The target was a cyclic nucleotide-binding domain-containing protein.

Target sequence: MLLKDEVGMLQRVPLFSGIEPTKLKLLAFTSDRVSYSAGQILFRQGDEGDAAYVILSGSADILVDSDSGPIKVAELVPNSIVGEIAILCNSSRTATVRAASPVEALRIRKDHFLRLMKEFPEMTIEMVRVLADRLSHTTADLIDARSAK

Starting minibinder sequence: SLDEMLEQLRGDAAQLEQFLERYGPILERLADDEEGRREVDEALADFRRIAERADRADYEFLAENQ

This is the structural model for those sequences.
């Protein structure tokens, strides 16, 4: 995949929507392209957050540990970003991410991600929207699961 | 399970609260101009609405399991 295609994918990530193409080009250039086969783990719950990942192709599952084993709580599709919360909140990974198909992703190092956020503080507004949307989905799922009984 | 979904809901709420506490001062400074104020107000209004719904779901779950 060409660098200009990666920049186009990054522009479609809501978190990066206000960032100029030249800065996204630098971000993509300094980031790693990584590939996963179906079933492979991008990172595990409890790991130290050292990078964020943008899904370029394929799909992945977000899994959370439970008494009965890992439970799928969400799906990641192309243009999804994952792993950014651990970086921004300086915390461990709160979930495991597993490739559900062959996955190509752009791995953005923590220091590069934080530098971008310093240059574009408007990303904090988008991050509130991302976290609120996640809470909204989790709440709806709980309500729906209770109603299905 | 419903218990596991509730734990995920609580985790998501905690992450959002922690983010707002840590980055709240940046959001306040972004609201200094009219464009930033509108965007910040919209995001916070959405957050409040969603948080109230989540709190209600959590409360109703606790009441049902007593």
């Amino acid at each position: 995949m060409l660098l200009k295609d990666e920049v186009g994918m990054l522009q479609r990530v809501p978190l990066f929507s206000g960032i100029e193409p030249t800065k996204l080009k630098l971000l993509a250039f300094t980031s790693d392209r990584v590939s996963y086969s179906a079933g492979q783990i991008l990172f595990r719950q409890g790991d130290e957050g050292d990078a964020a990942y943008v899904i370029l192709s394929g799909s992945a599952d977000i899994l959370v540990d439970s008494d009965s084993g890992p439970i799928k709580v969400a799906e990641l599709v192309p243009n999804s970003i994952v792993g950014e919360i651990a970086i921004l909140c300086n915390s461990s990974r709160t979930a495991t991410v597993r490739a559900a198909s062959p996955v190509e992703a752009l791995r953005i190092r923590k220091d590069h991600f934080l530098r971008l956020m310093k240059e574009f503080p408007e990303m904090t507004i988008e991050m509130v929207r991302v976290l609120a949307d996640r809470l909204s989905h989790t709440t709806a799922d709980l309500i729906d699961a209770r109603s299905a009984k | 399970s419903l218990d596991e979904m509730l734990e995920q809901l609580r985790g998501d709420a905690a992450q959002l609260e922690q983010f707002l506490e840590r980055y709240g001062p940046i959001l306040e400074r972004l609201a200094d101009d009219e464009e930033g104020r509108r965007e910040v107000d919209e995001a916070l209004a959405d957050f409040r609405r969603i948080a109230e719904r989540a709190d209600r779901a959590d409360y109703e779950f606790l009441a049902e399991n007593q």

All structures and binding outcomes described here were predicted by computation, and none was measured in an assay.

## Variant 1: F19Q

F19, on the binder's first helix, lay against a largely hydrophobic target patch formed by L88, C89, M117, T124, M127, V128 and L131. The edit F19Q was predicted to be severely damaging. No reliable pose emerged for the variant. A polar amide was probably a poor substitute for an aromatic ring among so many nonpolar side chains.

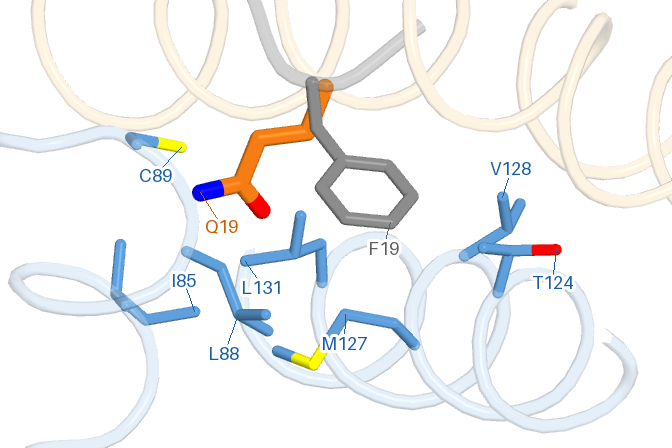
F19Q overlaid on the parent's pose near target I85, L88, C89, T124, M127, V128 and L131, with the old side chain gray, the new one orange and target residues blue. Dashes in these pictures mark polar contacts in a single prediction; the text follows the consensus of the predictions, so the two can differ.

## Variant 2: E60Q

On the binder's second helix, E60 formed a salt bridge with target R146. With E60Q, predicted affinity decreased. Q60 made no lasting contact, while binder E4 left target I71 and came near the like-charged D67. Glutamine has about the reach of glutamate but is neutral, so the missing charge was the likely cause.

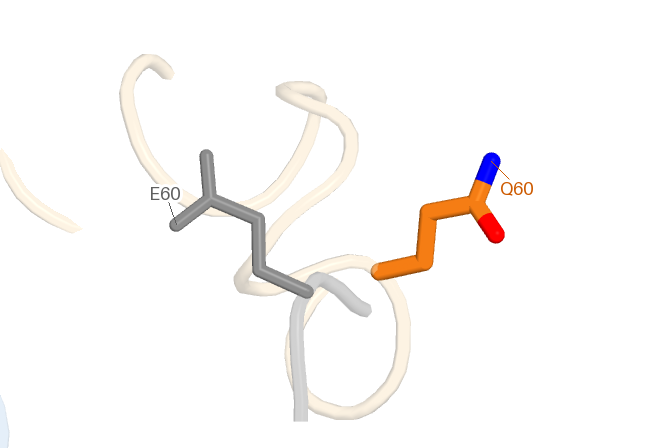
E60Q, with the parent overlaid on the variant's pose and no target residue near enough to be drawn.

## Variant 3: L2V

L2, near the binder's N-terminus, rested on target A145 and R146. Computed binding went down with L2V. Valine only grazed target L142 and R146, and the contacts of binder E4 with I71 and F19 with M117 disappeared. A side chain that branches next to the backbone probably could not reproduce the fit of leucine.

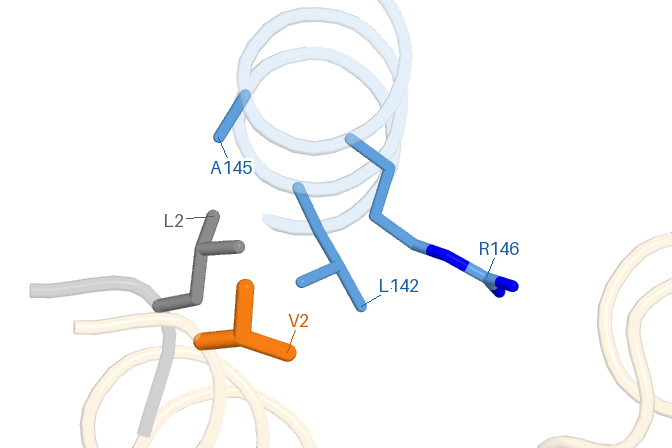
L2V beside target L142, A145 and R146.

## Variant 4: I26V

I26, on the first helix, made only glancing contact with target P121 and T124. Predicted affinity increased with I26V, and this variant became the parent sequence. Although one carbon smaller, V26 packed against T124. Removing that carbon may have let the side chain settle more closely against the target helix.

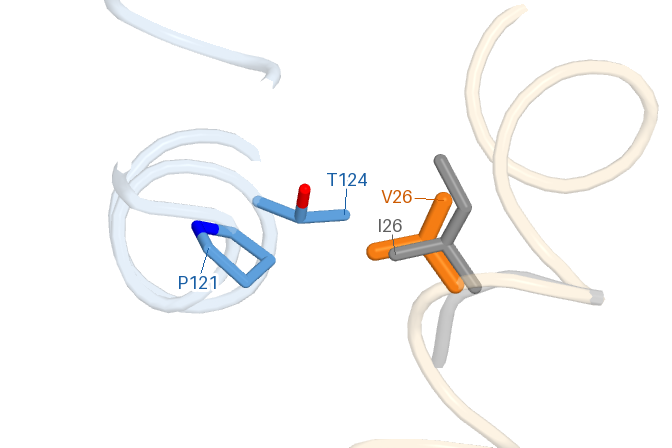
I26V beside target P121 and T124.

## Variant 5: I50A

From the second helix, binder I50 touched target A132, L135 and S136. I50A was predicted to be tolerated, with no clear gain, and was not kept. Alanine retained A132 and L135 but lost S136. Elsewhere, binder A43 gained contact with target V128, while R53 lost I143. A methyl group apparently supplied enough packing here, perhaps helped by alanine's preference for helices.

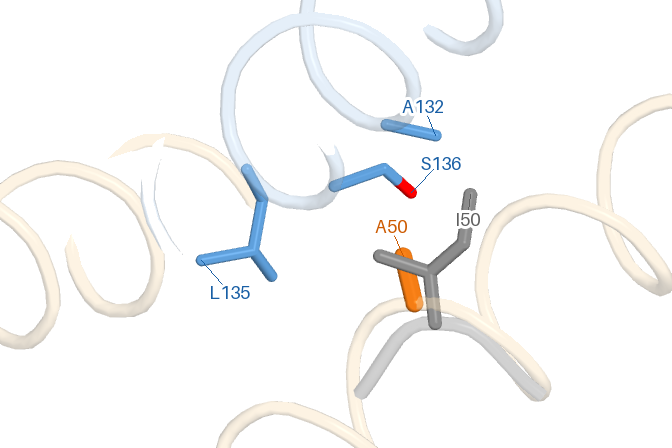
I50A beside target A132, L135 and S136.

## Variant 6: L9M

L9, on the first helix, lay against target T138 and T139. The edit L9M was predicted to be advantageous and joined I26V in the parent sequence. M9 kept both threonines and also reached target L142, as did binder L6, although the hydrogen bond from binder E4 to target S66 was lost. The longer, flexible methionine probably extended the nonpolar packing along the target helix.

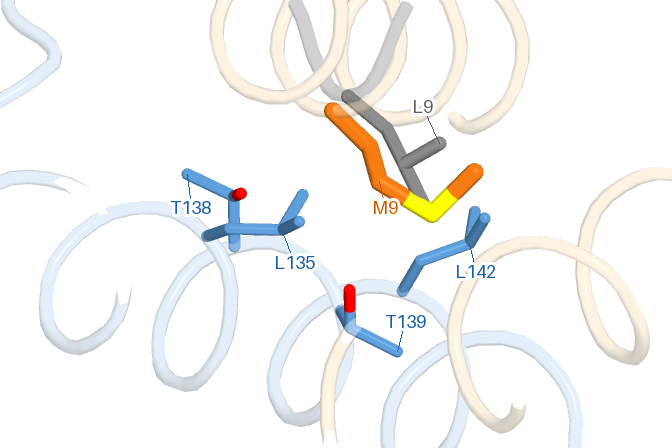
L9M beside target L135, T138, T139 and L142.

## Variant 7: A51V

Binder A51, on the second helix, only brushed target L135. Predicted affinity decreased with A51V. Valine did no more than brush L135 either. Binder A54 gained target T139, but L2 lost R146 and Q15 lost I85. The local contacts did not explain the decline, though valine's extra bulk and lower helix propensity may have shifted the binder.

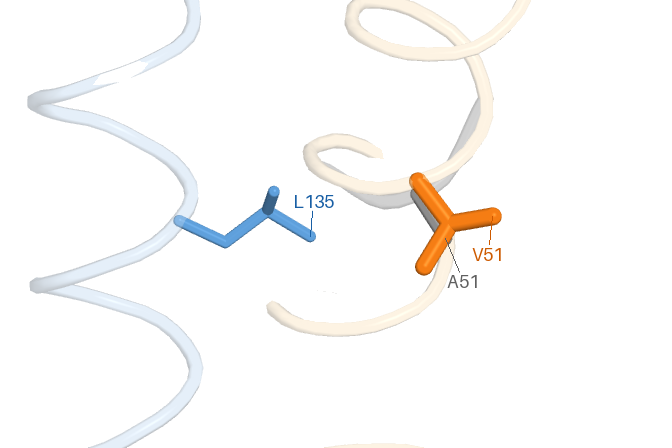
A51V beside target L135.

## Variant 8: F47M

F47, also on the second helix, had only marginal contact with target A132. F47M left computed binding essentially unchanged, and the parent sequence was retained. M47 packed on target V128 and A132, binder L27 gained V128, and F61 gained L142. Against this, binder L2 lost R146 and L16 lost A132. Flexible methionine seemed able to fill the ring's place, with gains and losses roughly cancelling.

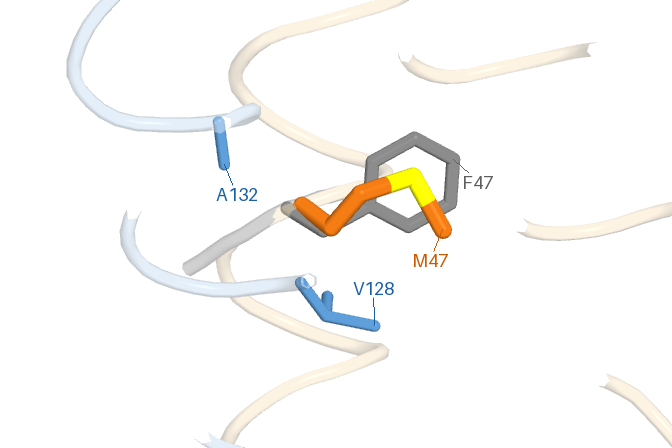
F47M beside target V128 and A132.

## Variant 9: E60L

E60L placed a nonpolar side chain where binder E60 had paired with target R146. Computed binding went down sharply. L60 held R146 only through a backbone hydrogen bond, and binder F19 and R22 both lost target C89. New contacts from binder E4 to S66 and from A54 to T139 evidently did not compensate, probably because leucine could offer the arginine no opposite charge.

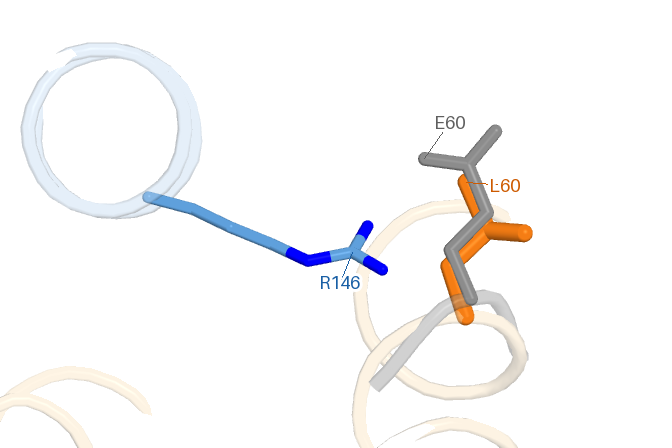
E60L beside target R146.

## Variant 10: E60D

E60D shortened the binder's salt-bridge partner for target R146 by one methylene while keeping its charge. Predicted affinity decreased steeply, and the variant could not be placed on the target with confidence. Charge alone therefore seemed insufficient. Aspartate may have been too short to meet the arginine, and it is also less favorable in a helix.

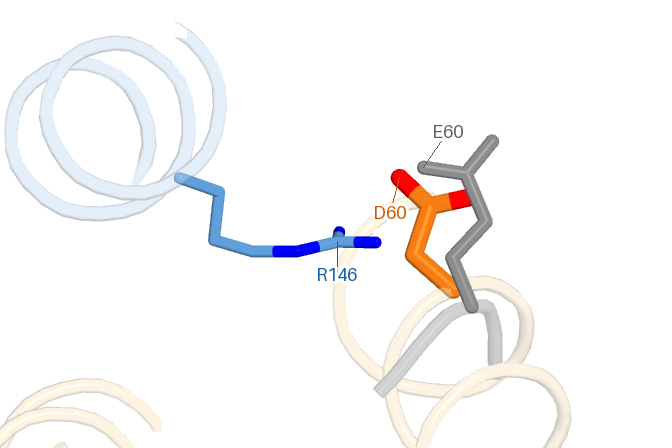
E60D overlaid on the parent's pose, beside target R146.

## Variant 11: L2I

In the current parent sequence, binder L2 touched target A145, R146 and K149. Its replacement by an isomer, L2I, was predicted to be highly damaging. The binder adopted a different pose, in which I2 lay against target L142 and R146. Isoleucine matches leucine in size but branches early, like valine, so the results at this position suggested that shape mattered as well as hydrophobicity.

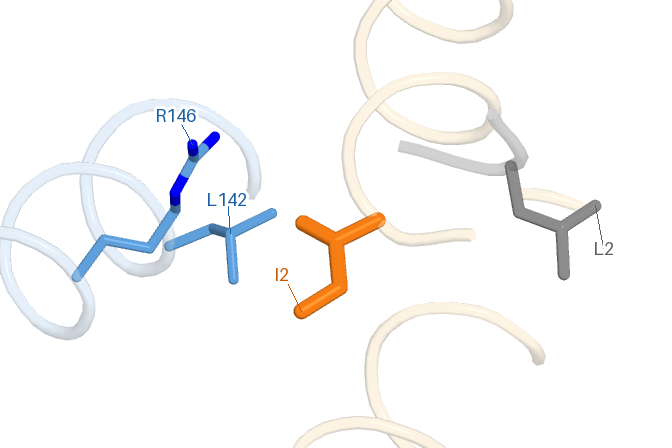
L2I beside target L142 and R146, with the parent overlaid on the variant's pose.

## Variant 12: E60G

E60G removed the binder side chain that bridged to target R146 altogether. A large decrease in predicted affinity followed. G60 had no persistent target contact. Binder F19 lost C89 and R53 lost T139 and I143, although L27 gained V128. As with the other replacements of E60, loss of a well-placed carboxylate was the likely cause, and glycine may also have loosened the helix.

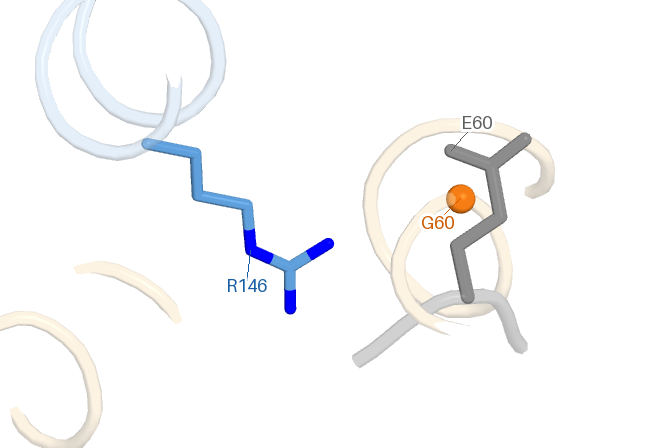
E60G beside target R146.

## Variant 13: R22M

R22, on the first helix, hydrogen-bonded to the backbone of target L88 and leaned on C89. R22M was predicted to be tolerated but brought no clear benefit, so it was not carried forward. Methionine gave up the hydrogen bond and preserved the C89 contact. This suggested that the arginine's nonpolar stem was the more useful part, or that methionine's packing offset the lost bond.

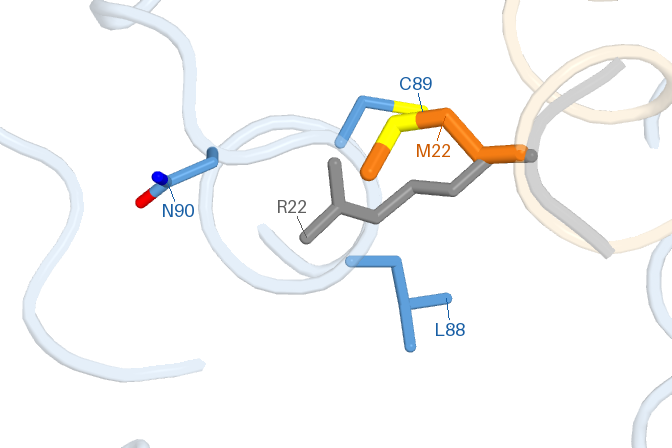
R22M beside target L88, C89 and N90.

## Variant 14: F61M

Near the end of the second helix, binder F61 scarcely reached target R146. Computed binding held about level with F61M, and the parent sequence stayed as it was. M61 packed against target L142 and R146. Those added contacts at the edge of the interface were apparently worth little.

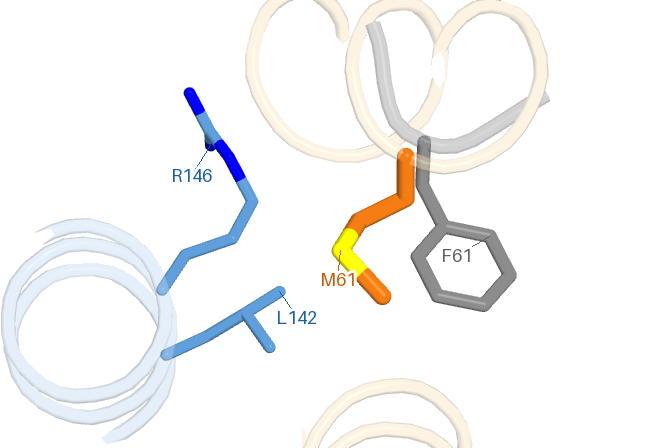
F61M beside target L142 and R146.

## Variant 15: V40L

V40, early in the second helix, packed against target I125. With V40L, computed binding went down by a wide margin. The larger leucine made only faint contact with I125, while binder L20 gained V128. The site may have needed a compact side chain, with leucine disturbing how the binder's helices sat together, but the contacts alone did not account for so large an effect.

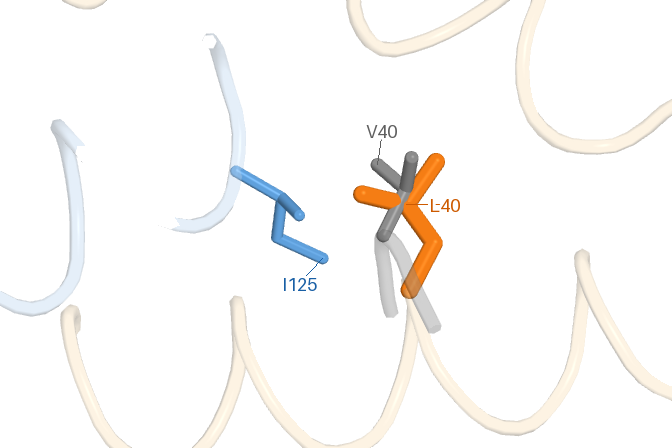
V40L beside target I125.

## Variant 16: F47I

F47I put a β-branched side chain in place of the binder ring that lightly touched target A132. The edit was predicted to be severely damaging, and no dependable pose was found. Since methionine had been tolerated, loss of aromaticity was an unlikely explanation. More plausibly, isoleucine's branch near the backbone disrupted packing within the binder that both phenylalanine and methionine could support.

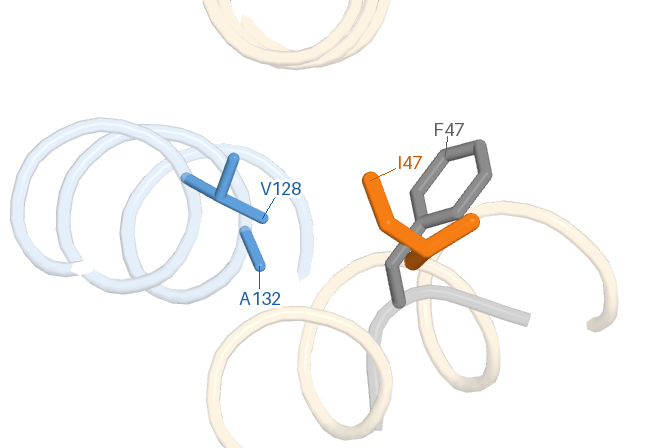
F47I overlaid on the parent's pose, near target V128 and A132.

## The best design

The best design carried L9M + I26V. Its predicted binding was far better than that of the starting sequence, and its interface was modelled with confidence.

Final sequence: SLDEMLEQMRGDAAQLEQFLERYGPVLERLADDEEGRREVDEALADFRRIAERADRADYEFLAENQ

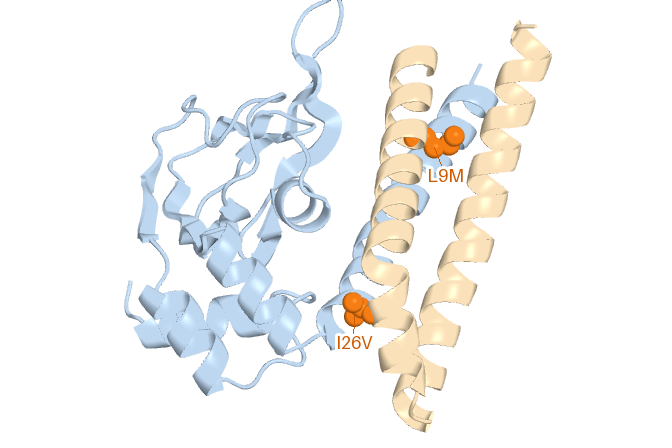
The final complex, with the target pale blue, the binder pale orange and the side chains changed by L9M + I26V shown as orange spheres.

## What the predictions favored

The predictions favored nonpolar packing along the target's helical surface from P121 to R146, anchored by an aromatic side chain and a salt bridge. Binder F19 suited the patch around target L88, M127, V128 and L131, where polar glutamine did not. Position 60 needed both the charge and the length of glutamate opposite target R146. In the final model, binder D12, L16, Y23, L27, L30 and E64 also contributed to the interface, but they were never varied.

Elsewhere, fit appeared to count for more than bulk. The predictions preferred a long, flexible methionine at binder position 9 to reach target L142, compact valines at 26 and 40 against T124 and I125, and leucine at 2 against A145, R146 and K149. Methionine at 22, 47 or 61 and alanine at 50 were each tolerated without clear gain. The changes to avoid were any of the tested replacements of F19 or E60, leucine at 40, and the β-branched residues tried at 2, 47 and 51.